Substitutions in a minibinder against an archaeal PIN domain

The target is a PIN domain-containing protein from Archaea.

Target sequence: MDKAIIVDTDIASAFAKIERLNLLLCLFSNHSIYITPRIFEELSVSLDYGYTFPLDVFESFDIVYPSEGENKLYKEMLVGNKSLGKGELEAISICKNRGYMFSSMDFVALQFAVSMNIDVLDLQSILRALWRSGIKSKDEVKMIIREIEDKDNTSIGDSHSIVE

Starting binder sequence: QILNRLAREFYKNLKKQAKDLPKEKIPIDYYKKDIYIFLRQLAKNGDAELVSQIRELLKNIDDMDEEEFKKLLNKLIDVLEKYLKR

The two are predicted to dock like this:
């Protein structure tokens, strides 16, 4: 009954690299979680370099293929948008047409999705939901944040506010 | 084993493609690209006989219409199913 969620490459890889994709499955147990063909392609690049975490993603989430009309919208956006990648635009075209939620760590992609009236889930909201739902404690979420920052070589801005 | 995990995900993807194609207008080019991605990964992980068999089935893929592509999907599913049973 709940809306499906398309997870972008960055969300899928962040949780796969720390071996915690199960947290997304638990948190969103009433939702179907998908990736798209271009997100699948982006993840497969890591397999070329010998990483195995993409297999964990493929085993966890099904691929949703765009319809002919969704593909046309994607191609139009691809011509008109130089700041977003193929995976992001493909996901947004499907989310726009089907009323699916879009999950990403990319601020520009999230803002574009919001401008198209798509419901979005950023990383901070997911992490906050983990402790608010009781799946993890606040201290455990602090550890998850550190794991993501270490494995993705990134900084999660304003991470204190996530567990407040 | 990575090779078996790849083969299983390829099989699952082909089954999904075959299920979706009869009910929805999906651009066949997306299916072709994913098939080639899986095939590249199988080749990298060293099963030359399986790869050769699949390449032979794909040799005319660019000239296939939708009905021919549906038949191709069923042939690929059969190949992977037999491989996974061995």
């Amino acid at each position: 009954m709940d809306k499906a969620i398309i997870v972008d490459t960055d969300i899928a890889s962040a949780f796969a690299k720390i071996e915690r994709l199960n947290l997304l499955l638990c948190l969103f147990s009433n939702h179907s979680i998908y990736i798209t063909p271009r997100i699948f392609e982006e993840l497969s690049v890591s397999l070329d370099y010998g990483y195995t975490f993409p297999l964990d993603v493929f085993e966890s989430f099904d691929i949703v293929y765009p319809s002919e009309g969704e593909n046309k919208l994607y191609k139009e956006m691809l011509v008109g948008n130089k700041s977003l990648g193929k995976g992001e635009l493909e996901a947004i075209s499907i989310c726009k047409n089907r009323g699916y939620m879009f999950s990403s760590m990319d601020f520009v992609a999230l803002q574009f999705a919001v401008s198209m009236n798509i419901d979005v889930l950023d990383l901070q909201s997911i992490l906050r939901a983990l402790w608010r739902s009781g799946i993890k404690s606040k201290d455990e979420v602090k550890m998850i944040i550190r794991e993501i920052e270490d494995k993705d070589n990134t900084s999660i801005g304003d991470s204190h506010s996530i567990v407040e | 084993q990575i090779l078996n995990r790849l083969a299983r995900e390829f099989y699952k993807n082909l089954k999904k493609q075959a299920k979706d194609l009869p009910k929805e207008k999906i651009p066949i080019d997306y299916y072709k690209k994913d098939i080639y991605i899986f095939l590249r990964q199988l080749a990298k992980n060293g099963d030359a006989e399986l790869v050769s068999q699949i390449r032979e089935l794909l040799k005319n893929i660019d000239d296939m219409d939708e009905e021919e592509f549906k038949k191709l999907l069923n042939k690929l599913i059969d190949v992977l199913e037999k491989y996974l049973k061995r």

All complexes described here are computer models, and every binding outcome is a prediction drawn from them.

The first step makes two substitutions in the binder, Leu6Asp and Asp34Leu. Leu6, in helix 1, rests against target Leu55, while Asp34, in helix 2, touches target Phe40 and hydrogen-bonds to Tyr65. The predicted effect is strongly negative, and no reliable pose emerges. A charge beside a leucine and the loss of a hydrogen-bonding group could each be responsible.

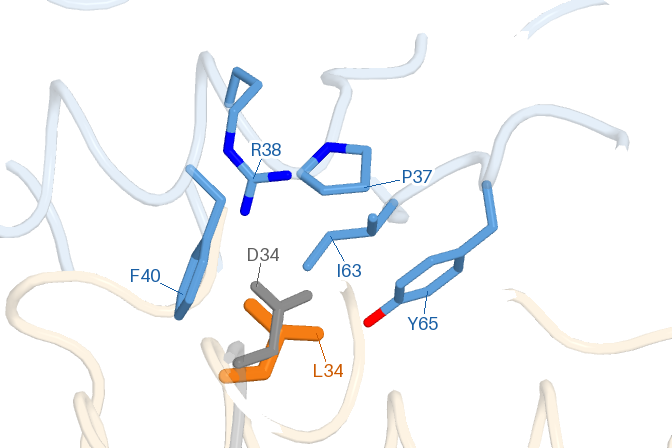
Asp34Leu, overlaid on the earlier pose near target Phe40 and Tyr65, with the old side chain gray, the new one orange and target residues blue. The close-ups each come from a single predicted structure, whose polar contacts are dashed; the text goes by what most predictions agree on, which may be fewer bonds.

The starting design, still the incumbent, next receives Glu9Arg and Phe38Leu. Glu9, in helix 1, touches target Phe58 and the like-charged Glu59; Phe38, in helix 2, lies against target Phe40. The pair is expected to hurt. Arg9 forms a salt bridge with target Asp62 and bonds to nearby backbone, but Leu38 makes no lasting contact. Lost aromatic packing may outweigh the new polar interactions.

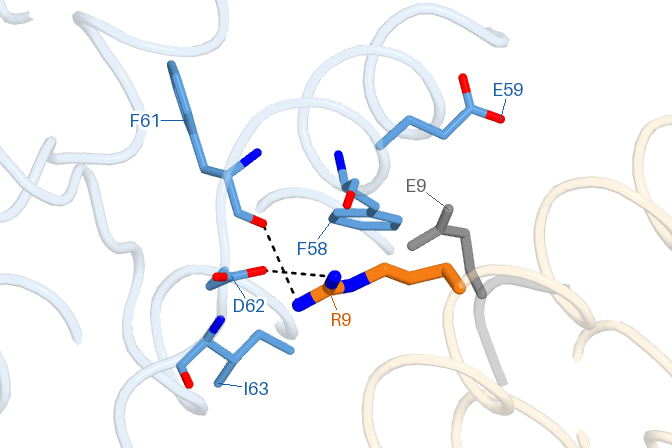
Glu9Arg with target Phe58, Glu59, Phe61 and Asp62.

Glu9Asp shortens the same acid, and Tyr30Phe alters a helix 2 residue that sits among target Pro37, Tyr65 and Pro66 and hydrogen-bonds to Asn71 and Glu90. The combination is predicted to be highly deleterious, and its placement is uncertain. Phenylalanine lacks the hydroxyl for those bonds, a plausible cause, although Asp9 may contribute.

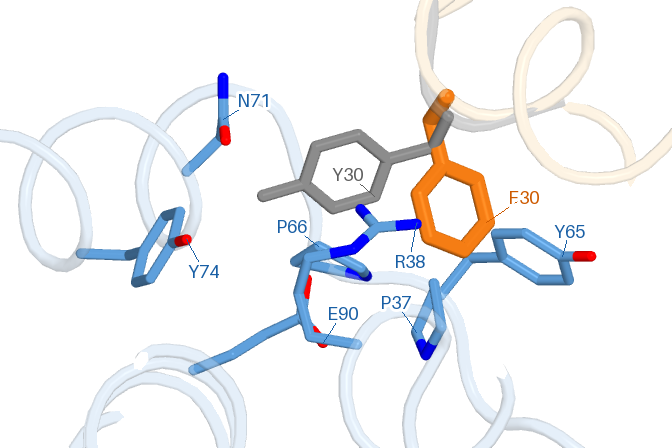
Tyr30Phe, overlaid on the earlier pose near target Pro37, Asn71 and Glu90.

Lys12Tyr replaces a helix 1 residue that only grazes target Phe58 and Glu59, while Phe38Val removes the ring beside target Phe40. These substitutions are expected to hurt badly. Without a trustworthy pose the cause is unclear, but both smaller side chains tried at binder position 38 appear in poorer designs.

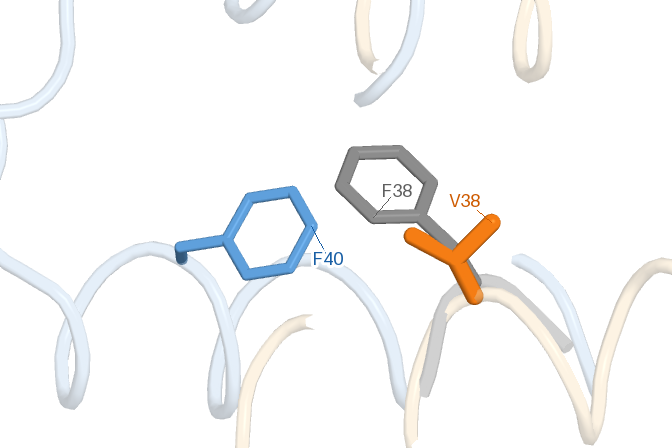
Phe38Val with target Phe40.

Asp20Thr changes a helix 1 residue with no persistent target contact, and Pro27Phe changes a loop residue touching target Asn71. The step is predicted to be neutral, so the incumbent stays. Thr20 remains out of contact, and Phe27 lies against target Tyr65, perhaps trading one contact for another of similar worth.

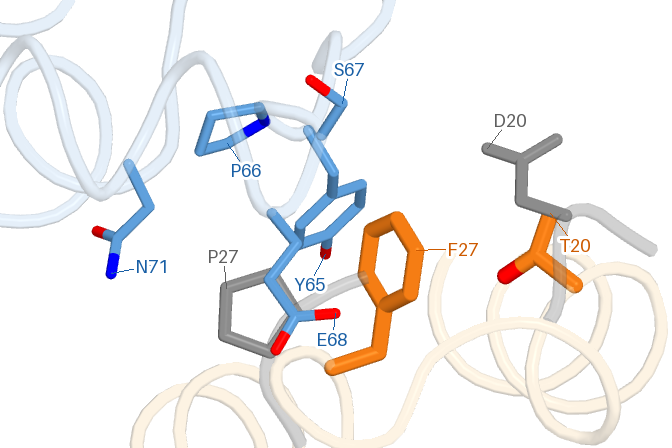
Pro27Phe and Asp20Thr, with target Tyr65 and Asn71.

Glu9Thr revisits the acid beside target Phe58 and Glu59. With it comes Lys25Arg, at a loop position whose backbone hydrogen-bonds to that of target Glu68. The predicted effect is positive, and both substitutions enter the incumbent. Thr9 still touches Phe58, while Arg25 keeps the backbone bond and adds a salt bridge to Glu68. Relieved repulsion and added attraction probably both suit this acidic surface.

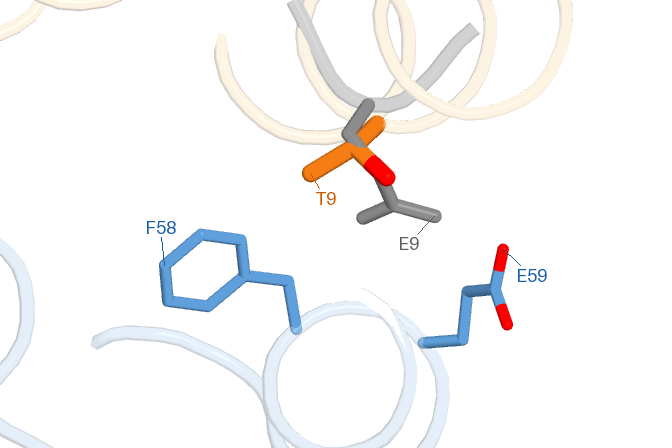
Glu9Thr with target Phe58 and Glu59.

Arg5Gln and Ile26Val follow. In helix 1, Arg5 lies on target Leu55 and forms salt bridges with Asp56 and Glu59; in the loop, Ile26 touches target Tyr65. Together they are predicted to be deleterious. Val26 retains its contact, whereas Gln5 offers the two acids only neutral hydrogen bonds, suggesting that the positive charge matters.

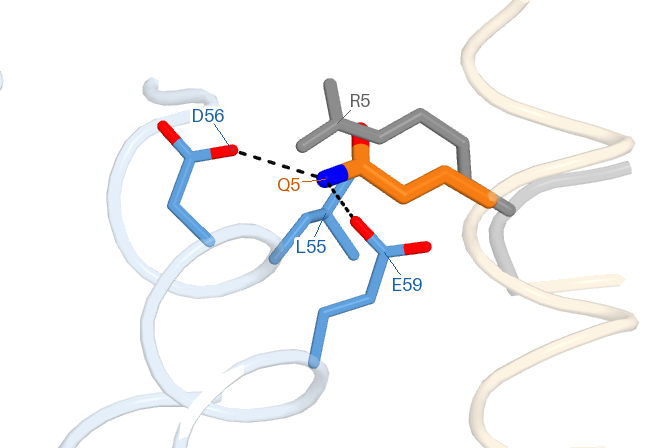
Arg5Gln with target Leu55, Asp56 and Glu59.

Ile2Leu alters a residue near the binder's amino terminus that touches target Thr52, and Arg40Ala truncates a helix 2 residue paired with target Asp48. This step is expected to hurt. Leu2 settles against target Leu55, and Ala40 loses touch with the target. The missing salt bridge is the likelier cost.

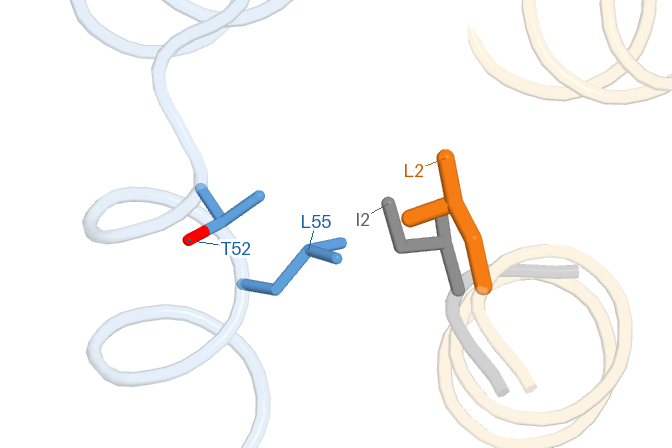
Ile2Leu with target Thr52 and Leu55.

The next substitutions are Lys12Glu and Gln41Glu. In the incumbent, Lys12 forms a salt bridge with target Asp62, and Gln41, in helix 2, touches target Leu47 and hydrogen-bonds to Asp48. Here the predicted effect is negative. Glu12 falls out of contact, and Glu41 still meets Leu47 but puts its charge near Asp48. Both changes plausibly replace attraction with repulsion.

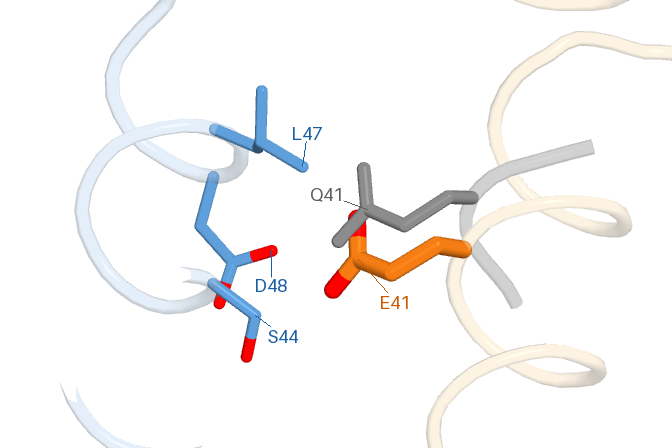
Gln41Glu with target Ser44, Leu47 and Asp48.

Phe38Tyr adds a hydroxyl to the ring against target Phe40, while Gln41Met replaces the amide beside target Leu47 and Asp48. The pair is predicted to be beneficial and is carried forward. Tyr38 preserves the aromatic contact, and Met41 nestles among target Phe40, Ser44, Leu47 and Phe58. A flexible, nonpolar side chain appears to suit this largely hydrophobic patch, though neither change is tested alone.

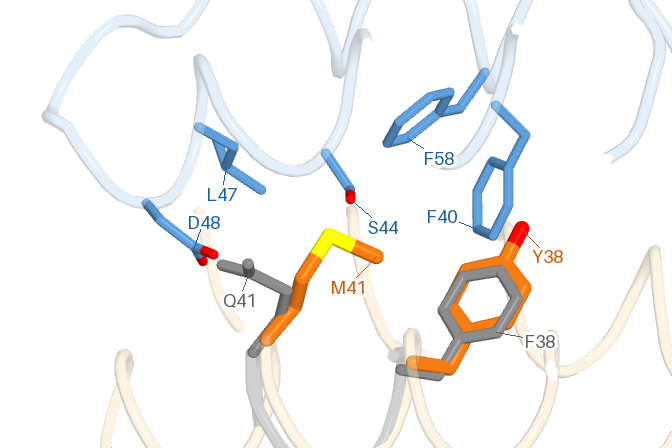
Gln41Met and Phe38Tyr, with target Phe40, Ser44, Leu47 and Phe58.

Tyr38Phe restores the original ring at target Phe40, and Arg40Phe replaces an arginine that now bonds to target Ser44 as well as Asp48. The step is expected to hurt considerably. Phe38 keeps its contact, but the binder's Phe40 only brushes Asp48. Losing the arginine's polar interactions is a likely explanation, with the tyrosine hydroxyl's share unknown.

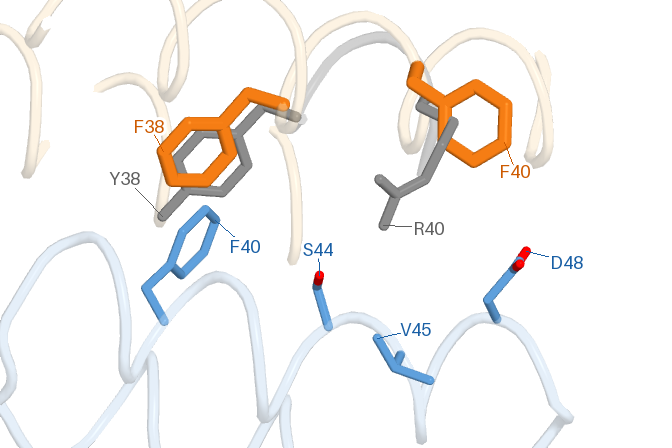
Arg40Phe and Tyr38Phe, with target Phe40, Ser44 and Asp48.

Leu6Ile reshapes a side chain now touching target Leu47 and Leu55, and Ile26Gln makes the residue at target Tyr65 polar. No appreciable effect is predicted, and neither is kept. Ile6 retains only Leu47, while Gln26 shifts to target Glu68 and Asn71. Binder Arg25 loses its bonds to Glu68 as Glu24 gains one, so the loop seems to rearrange with little net cost.

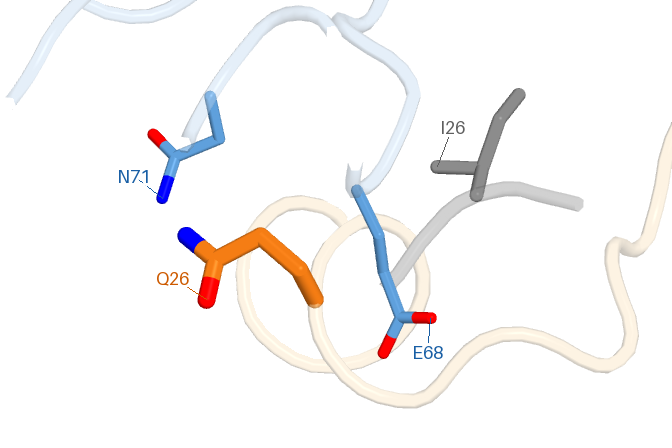
Ile26Gln with target Glu68 and Asn71, the old binder overlaid on the new pose.

Ile26Phe enlarges the loop residue against target Tyr65, and Arg40Met removes the charge facing target Ser44 and Asp48. The predicted effect is sharply negative. Phe26 keeps Tyr65 and adds target Ser67, but Met40 finds no stable partner. All three designs lacking Arg40 have fared worse, which suggests that length or bulk cannot stand in for its charged tip.

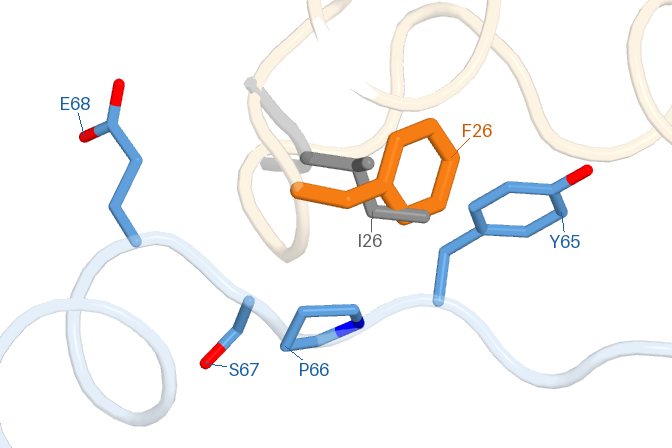
Ile26Phe with target Tyr65 and Ser67.

Arg5Phe replaces the partner of target Leu55, Asp56 and Glu59, while Tyr31Arg replaces a helix 2 ring lying against target Tyr65. This pair is predicted to be severely deleterious, and the model yields no dependable pose. The loss of two salt bridges, of aromatic packing, or of both could account for it.

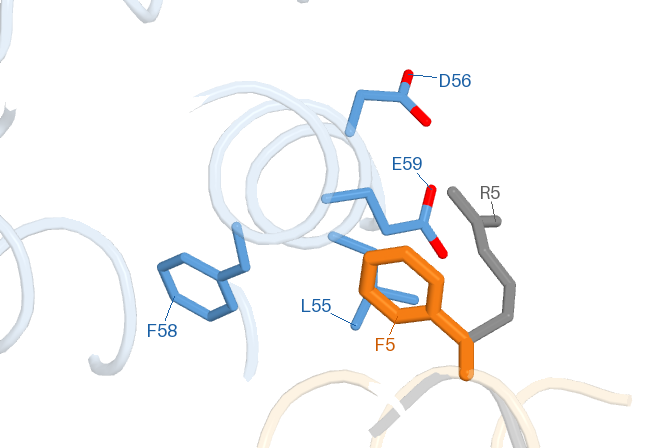
Arg5Phe, overlaid on the earlier pose near target Leu55, Asp56 and Glu59.

Ile26Val returns, this time with Asp34Thr. Both original residues touch target Tyr65; Asp34 also hydrogen-bonds to it and meets target Phe40. The step is expected to help, and both substitutions join the incumbent. Val26 maintains its contact, and Thr34 keeps the aspartate's interactions while adding target Pro37, although binder Arg25 loses its salt bridge. Threonine may suit these nonpolar neighbors because it sheds the charge yet, unlike leucine, still hydrogen-bonds. Val26 may share the credit.

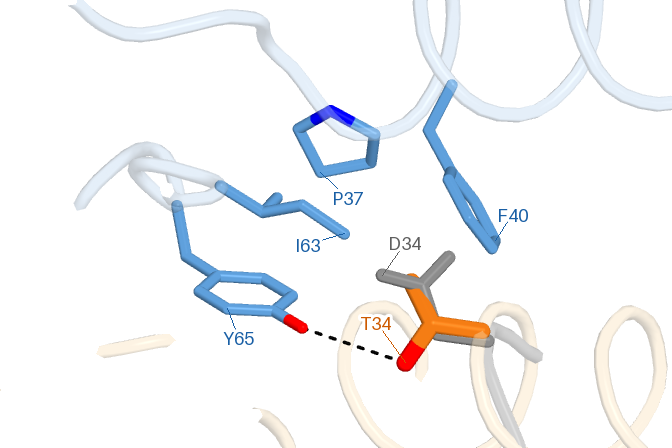
Asp34Thr with target Pro37, Phe40 and Tyr65.

Arg5Glu reverses the charge facing target Asp56 and Glu59, and Leu6Ile again alters the residue against target Leu47 and Leu55. The predicted effect is negative. Glu5 touches Leu55 but forms no salt bridges, and Ile6 makes only a glancing contact with Leu55. Since Leu6Ile appeared earlier in a neutral step, the charge reversal is the stronger suspect.

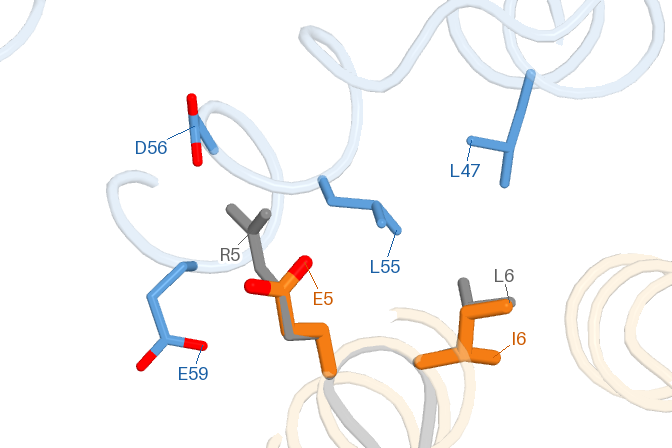
Arg5Glu and Leu6Ile, with target Leu47, Leu55, Asp56 and Glu59.

The best design overall carries Glu9Thr, Lys25Arg, Ile26Val, Asp34Thr, Phe38Tyr and Gln41Met. It is predicted to bind far better than the starting design, through a confidently modeled interface.

Final binder sequence: QILNRLARTFYKNLKKQAKDLPKERVPIDYYKKTIYIYLRMLAKNGDAELVSQIRELLKNIDDMDEEEFKKLLNKLIDVLEKYLKR

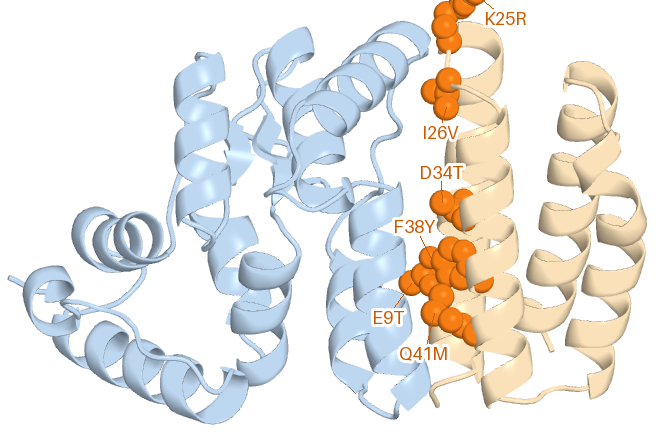
The final complex, with the target pale blue, the binder pale orange and side chains that differ from the start as orange spheres.

Against this target, the predictions favor a nonpolar center bordered by positive charges, although paired substitutions leave individual contributions uncertain. At the center, binder Leu6, Ile37, an aromatic ring at 38 and methionine at 41 cover the patch formed by target Phe40, Leu47, Leu55 and Phe58. At the border, binder Arg5 pairs with target Asp56 and Glu59, Arg40 with Asp48, and Lys12 with Asp62.

Binder Tyr30 supplies hydrogen bonds to target Asn71 and Glu90, and Tyr31 lies against target Tyr65. Small, uncharged threonines are favored at binder positions 9 and 34, and the loop at 26 and 27 appears comparatively tolerant. The predictions argue against placing acids at binder positions 5, 6, 9, 12 or 41, shrinking the ring at 38, replacing either tyrosine at 30 and 31, or giving up the arginines at 5 and 40.